# Mutating a minibinder against a protein arginine phosphatase

Our target was the low molecular weight protein arginine phosphatase from Halalkalibacter oceani.

Target sequence: MDEQELIALSKKKILFVCTGNTCRSPMAEALLRSRAADVEVKSAGIHALPSMPASDGTRAILEEKAIAPDHTSQAVSADLLTWADLVLTMTRSHKEAIQLLFPETSEHVHTLKEFVDDESEEVDIADPIGGSLEDYRQTAKEIERCLDKLTHKLANL

Starting binder sequence: GESEEEEREIMEELEKLLKKFDLPKRSAEMIFQALSLAVRQAEKRNPEEAEEIAERAAERLAERFEIPEEKEEEFKRELRRIMEEIRRLQ

Folding the sequences together gives this model.
């Protein structure tokens, strides 16, 4: 491995994807960024309205964890998919949609749960939108469990 | 808001489409995500490019779900109509 490849491996570029880029993927982005300084993290939504803040629920959870809820929604794009070394979607539907429309990116698109070999039978991270703060808290716990496995897996690459 | 209700209506249309073609209702979410992504790709493109993107997405979905050849054009036409509804939400 040459020096430039070693530098690239020292800072992975991670893109989290959900539908709206206001609930799940901004939560995952903020949580991973707070955990891993050696990772470049972004999030996007397949059906995102531009320039929206994170939802009230996501903002509340991040504030409980002393993480600034600085987020501006953005749409999935070819540029973002090319930028990412790894695209981690919240659901199988997100993954399959990206693979269908951007087949050249298929090898680095996975659901978050599948990528970390989560033992749960459920492959999707449920959308807490319209739910209670406890629903958002439960989503956060699920994401954090996956991020613990993700950071371990990334350290071994 | 009103866009959330409109999105829900689109999902109901997708479920009706899937029933018409003997496909599982659970596929509606993947189709919605794929059509939304295609609409996003077509944004700010000239009309010819936007049309090619929409047609390609419909063709790939028809292939993915193995739509019978004699029903393929009807299926793609319905997907194109739904893509137009999604575009109006943006």
């Amino acid at each position: 491995m040459d020096e430039q490849e070693l530098i690239a491996l020292s800072k992975k570029k991670i893109l989290f994807v959900c539908t709206g880029n206001t609930c799940r993927s901004p939560m995952a982005e903020a949580l991973l960024r707070s955990r891993a300084a050696d990772v470049e993290v972004k999030s996007a939504g397949i059906h995102a309205l531009p320039s929206m803040p994170a939802s009230d629920g996501t903002r509340a959870i991040l504030e409980e964890k002393a993480i600034a809820p600085d987020h501006t929604s953005q749409a999935v794009s070819a540029d973002l998919l090319t930028w990412a070394d790894l695209v981690l979607t919240m659901t199988r539907s997100h993954k399959e949609a990206i693979q269908l429309l951007f087949p050249e990116t298929s090898e680095h698109v996975h659901t978050l749960k599948e990528f970390v070999d989560d033992e749960s039978e459920e492959v999707d991270i449920a959308d807490p939108i319209g739910g209670s703060l406890e629903d958002y808290r439960q989503t956060a716990k699920e994401i954090e469990r996956c991020l613990d496995k993700l950071t371990h897996k990334l350290a071994n690459l | 808001g009103e866009s959330e209700e409109e999105e829900r209506e689109i999902m109901e249309e997708l479920e009706k489409l899937l029933k018409k073609f003997d496909l599982p209702k659970r596929s509606a979410e993947m189709i919605f995500q794929a059509l939304s992504l295609a609409v996003r790709q077509a944004e700010k493109r000239n009309p010819e490019e936007a049309e090619e993107i929409a047609e390609r997405a419909a063709e790939r979905l028809a292939e993915r779900f193995e739509i019978p050849e004699e029903k393929e054009e009807e299926f793609k036409r319905e997907l194109r109509r739904i893509m137009e509804e999604i575009r109006r939400l943006q």

Every structure and binding change here was computed by a predictive model, not measured.

## E4->T, Q33->N, R40->N and I86->L

Now, when it came to E4->T, Q33->N, R40->N and I86->L, predicted binding stayed about where it was. On binder helix 2, the shorter N33 lost the hydrogen bond to target T19, while N40 bonded to the target backbone at I46 instead of A48. Binder positions 4 and 86 hardly touched the target. New packing against target I46 and H47 may have offset the losses, and the starting design was kept.

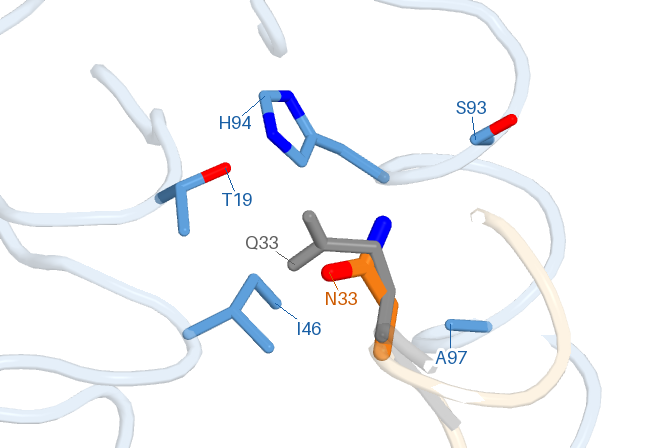
Binder Q33->N, with the old side chain gray, the new one orange, and target residues including T19, I46 and H94 blue. Dashes in these pictures mark polar contacts in a single prediction; a bond that most other predictions lack is treated as absent in the text.

## E29->N, L37->R and A38->L

With E29->N, L37->R and A38->L, the variant's predicted engagement with the target faded sharply. Binder L37, on helix 2, had nestled among target V76, I98, L101 and F102, a greasy patch where a charge would probably be costly. But this design could not be placed reliably on the target, so that explanation remained an inference.

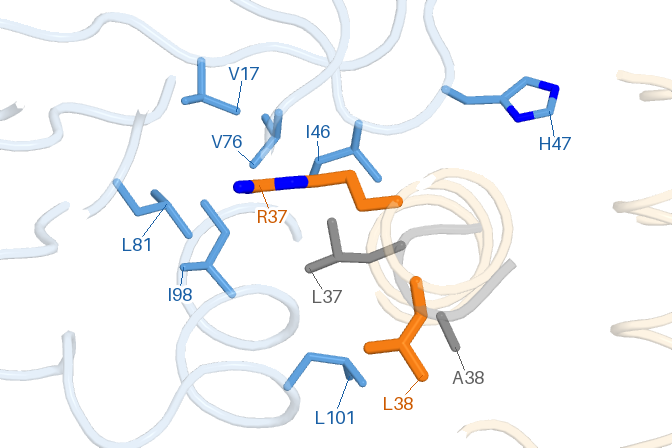
Binder L37->R and A38->L, overlaid on the earlier design's pose near target V76, I98 and L101.

## M30->D, F32->W, A34->S and L37->R

Swapping in M30->D, F32->W, A34->S and L37->R gave a far weaker predicted binder, with no trustworthy bound arrangement. Arginine again replaced the leucine, and polar groups arrived where binder M30 and A34 had rested against target E96 and A97. Aspartate may also have repelled that glutamate, though no single mutation could be blamed.

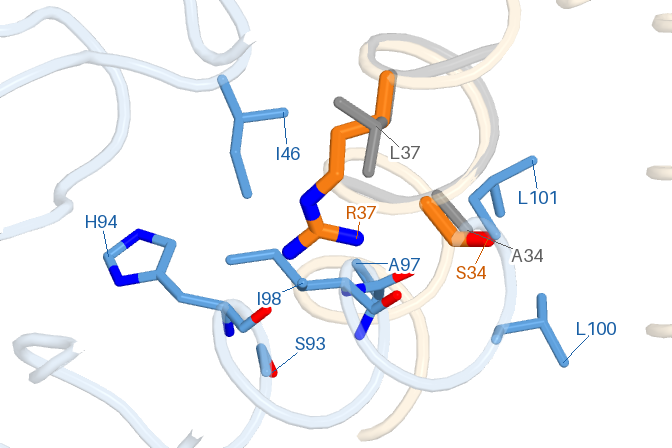
Binder L37->R and A34->S, superimposed on the earlier design's pose beside target A97, I98 and L101.

## A34->Y, A38->R, R40->V and R64->E

Given A34->Y, A38->R, R40->V and R64->E, the variant was expected to bind far less well than the best design so far. Binder Y34 and R38 both reached target L101, but V40 lost the hydrogen bond to target A48, and E64 lost the salt bridge to target E96. Packing against target F102 disappeared too, so the added bulk may have unseated helix 2.

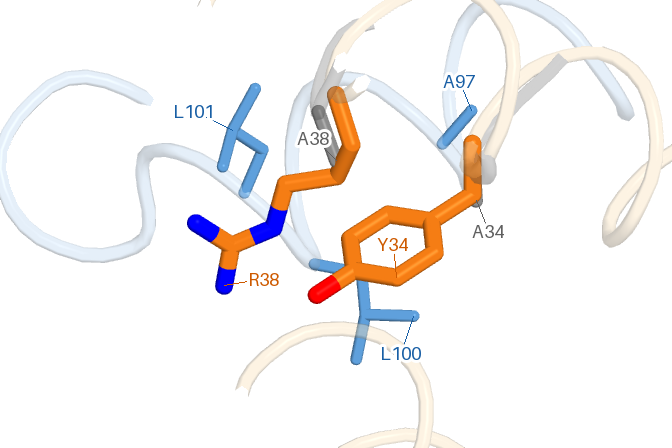
Binder A34->Y and A38->R with target A97, L100 and L101.

## M30->W, Q33->K, R64->M and I86->A

When it came to M30->W, Q33->K, R64->M and I86->A, modelled binding got much worse. The binder's placement was uncertain, leaving us only the old contacts to reason from. Binder M30 and Q33 had both lain against target S93, where a bulky ring and a new charge may have fitted poorly.

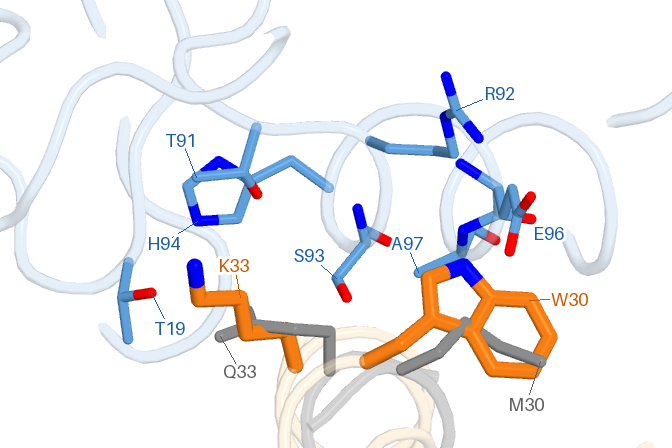
Binder M30->W and Q33->K, laid over the earlier design's pose near target T19, S93 and E96.

## E6->L, E9->K, R26->E and R64->K

The predicted engagement of the E6->L, E9->K, R26->E and R64->K variant remained roughly steady. Only binder position 64, on helix 3, had a lasting target contact, and lysine there gave up the salt bridge to target E96, merely brushing target L100. That bridge therefore seemed dispensable. We were still on the starting design.

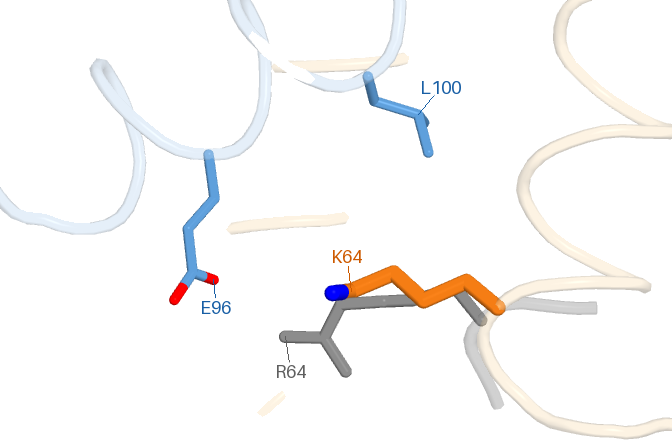
Binder R64->K with target E96 and L100.

## F32->Y, Q33->N and A57->H

With F32->Y, Q33->N and A57->H swapped in, the binder ended up much weaker in the prediction. Binder Y32 stayed against target H47, and N33 hydrogen-bonded to that histidine instead of target T19. On helix 3, H57 met target L101, while binder R60 lost its packing on target L100 and R64 its salt bridge. Since Q33->N had been tolerated in other company, crowding at position 57 was one plausible cause.

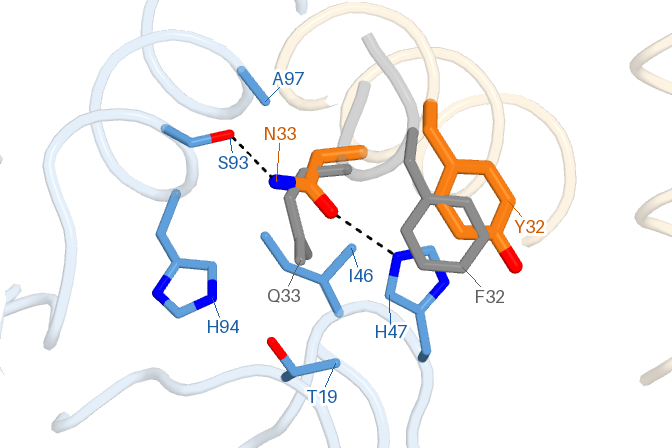
Binder Q33->N and F32->Y near target T19, I46 and H47.

## E29->A, F32->I and L61->S

Given E29->A, F32->I and L61->S, the design was expected to fall far short of the best design so far, and no dependable complex emerged. The original side chains had touched target S93, H47 and L100, respectively. Shrinking them together probably removed useful packing, and serine may also have loosened the binder's own helical bundle.

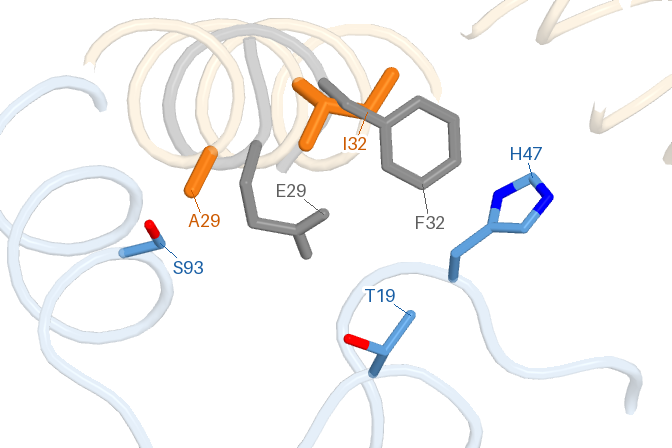
Binder E29->A and F32->I, placed on the earlier design's pose with target T19, H47 and S93.

## E29->D, S36->A and Q90->D

Now, with E29->D, S36->A and Q90->D, predicted binding got better. Binder E29 had simply leaned on target S93, whereas D29 added a hydrogen bond, perhaps because the shorter side chain positioned its carboxylate better. Binder A36 stayed against target H47, and the terminal D90 left that histidine to graze target L49.

Further along helix 2, R40 gained a hydrogen bond to target H47, and Q41 another to the backbone of target V76, although binder F32 and Q33 shed some packing. The credit belonged to the set, and all three mutations were carried forward.

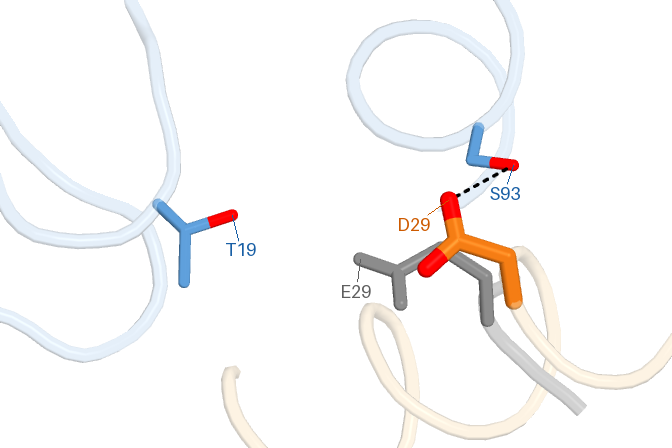
Binder E29->D with target T19 and S93.

## E4->K, S27->R, M30->F and E85->M

The modelled engagement of the E4->K, S27->R, M30->F and E85->M variant intensified. Binder S27 had made no lasting contact, but the long, positive R27 formed a salt bridge with target E96. Binder F30 kept the backbone hydrogen bond to target S93, while its packing shifted from target S93 and E96 to E96 and A97.

Binder K4 and M85 had no stable target contacts, so the helix 2 pair seemed the likelier source of the gain. All four mutations joined the best design so far.

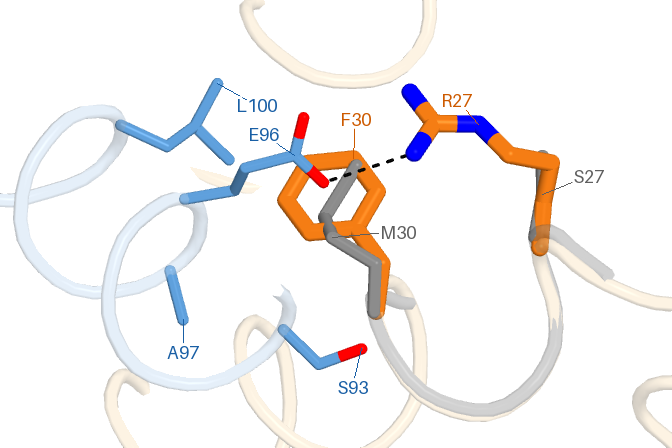
Binder M30->F and S27->R beside target S93, E96 and A97.

## K20->E, R64->K and M83->Y

Swapping in K20->E, R64->K and M83->Y left predicted binding much like that of the best design so far. Binder positions 20 and 83 lay off the interface. By now, binder R64 only skimmed target E96 and L100, and lysine did the same, so there was apparently little to lose. These mutations were not kept.

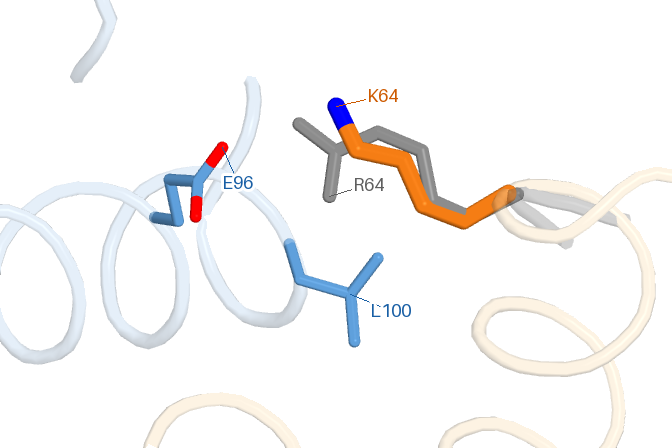
Binder R64->K beside target E96 and L100.

## R27->A, R40->F and Q41->N

Given R27->A, R40->F and Q41->N, the variant was expected to bind less well than the best design so far. Binder A27 lost the salt bridge to target E96. Binder F40 lay against target H47 and A48 without arginine's hydrogen bonds, and the shorter N41 no longer bonded to target V76. Packing apparently could not replace those polar links.

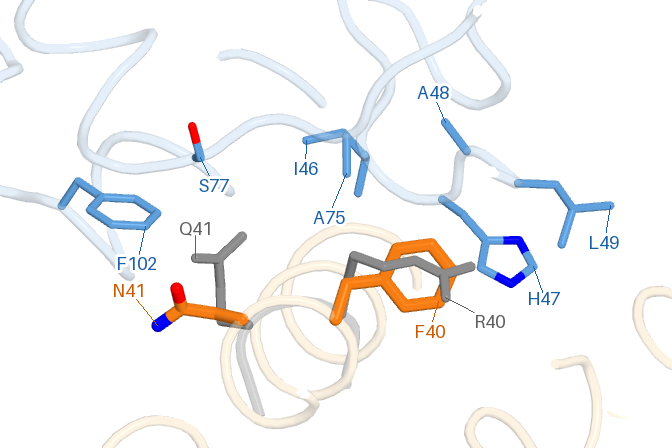
Binder R40->F and Q41->N near target H47, A48 and F102.

## F30->Y, A34->T, R40->W and D90->H

When it came to F30->Y, A34->T, R40->W and D90->H, computed binding got far worse. Binder positions 30 and 34 both stopped packing against target A97, with T34 meeting target L101 instead. Binder W40 touched target A48, P50 and A75 but lost arginine's hydrogen bonds, and H90 only grazed target L49. Disturbing both ends of the helix 2 contact may explain the size of the drop.

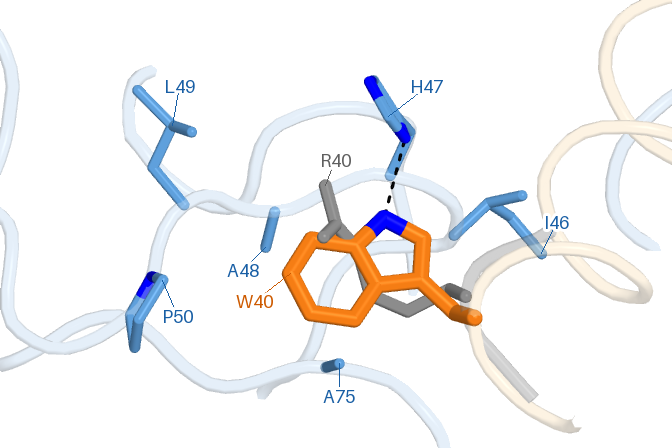
Binder R40->W with target H47, A48, P50 and A75.

## Q33->R, R40->G and R64->Y

The predicted engagement of the Q33->R, R40->G and R64->Y variant faded. Binder R33 stayed against target S93 and H94 but lost the hydrogen bond to target T19. Binder G40 held no steady contact, and glycine also tends to destabilize helices. New packing between binder Y64 and target L100 apparently did not compensate.

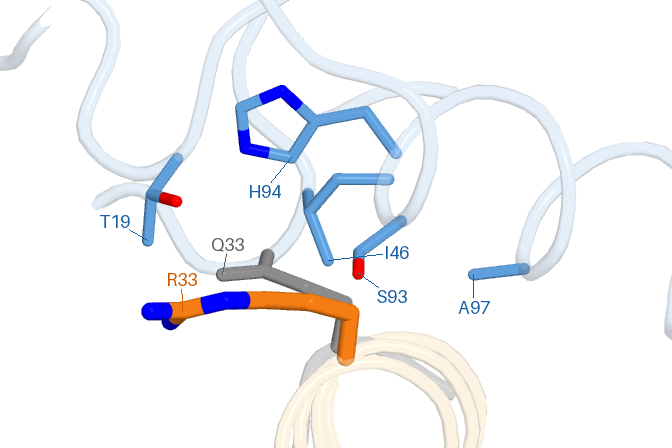
Binder Q33->R near target T19, S93 and H94.

## A38->V, R40->H and A57->Q

Swapping in A38->V, R40->H and A57->Q produced a weaker predicted binder. Binder V38 and Q57 packed against target L101, which the alanines had scarcely reached. However, binder H40 kept only the contact with target A75, and losing the hydrogen bonds to target H47 and A48 may have outweighed the extra packing.

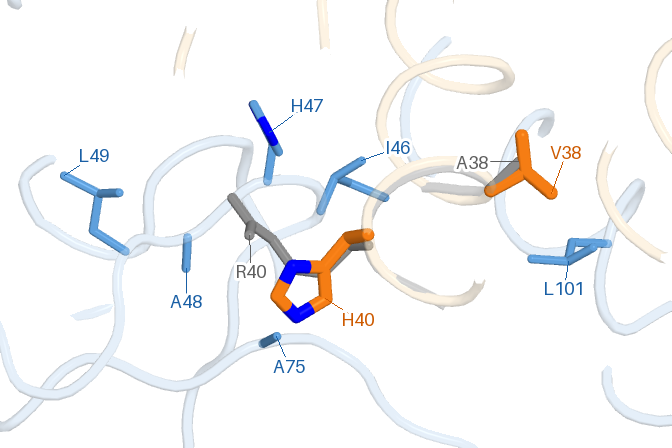
Binder R40->H and A38->V with target H47, A48, A75 and L101.

## The final design and what this target wanted

The best design overall carried E29->D, S36->A and Q90->D together with E4->K, S27->R, M30->F and E85->M. It was predicted to bind better than the start, with a confidently modelled interface.

Final binder sequence: GESKEEEREIMEELEKLLKKFDLPKRRADFIFQALALAVRQAEKRNPEEAEEIAERAAERLAERFEIPEEKEEEFKRELRRIMEMIRRLD

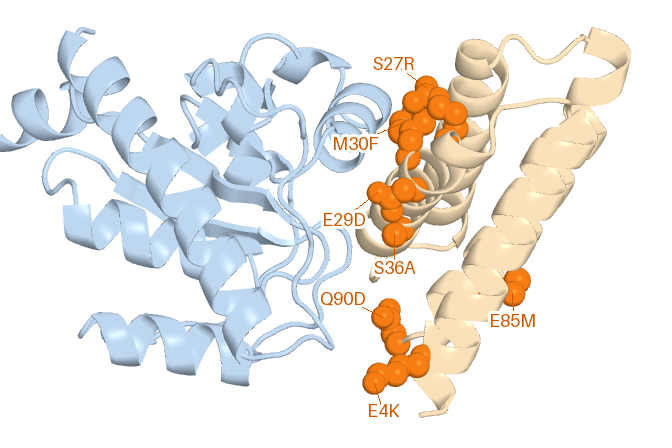
The final complex, with the target pale blue, the binder pale orange and side chains that differ from the start as orange spheres.

So, what did the predictions favor? Binder helix 2 carried most of the interface, with hydrophobic L37 among target I46, V76, I98, L101 and F102. Small alanines at binder positions 34 and 36 fitted against target A97 and H47, and aromatic F30 covered target E96 and A97. From helix 3, R60 bonded to the target backbone at L100 and L101, while L61 added nonpolar packing.

Around that center, they favored polar side chains of suitable reach: binder R27 for target E96, D29 for target S93, Q33 for target T19, Q41 for the backbone of target V76, and R40 for the target's H47 and A48 loop. The only replacement at binder position 40 in a design that held level was asparagine, which also hydrogen-bonded to that loop. Binder position 64 tolerated lysine.

The predictions disfavored designs with a charge at binder position 37, larger or polar residues at 34, extra bulk at 38 or 57, or a side chain at 40 that gave up the loop's hydrogen bonds. Because the mutations always came in groups, each of these preferences remained an inference.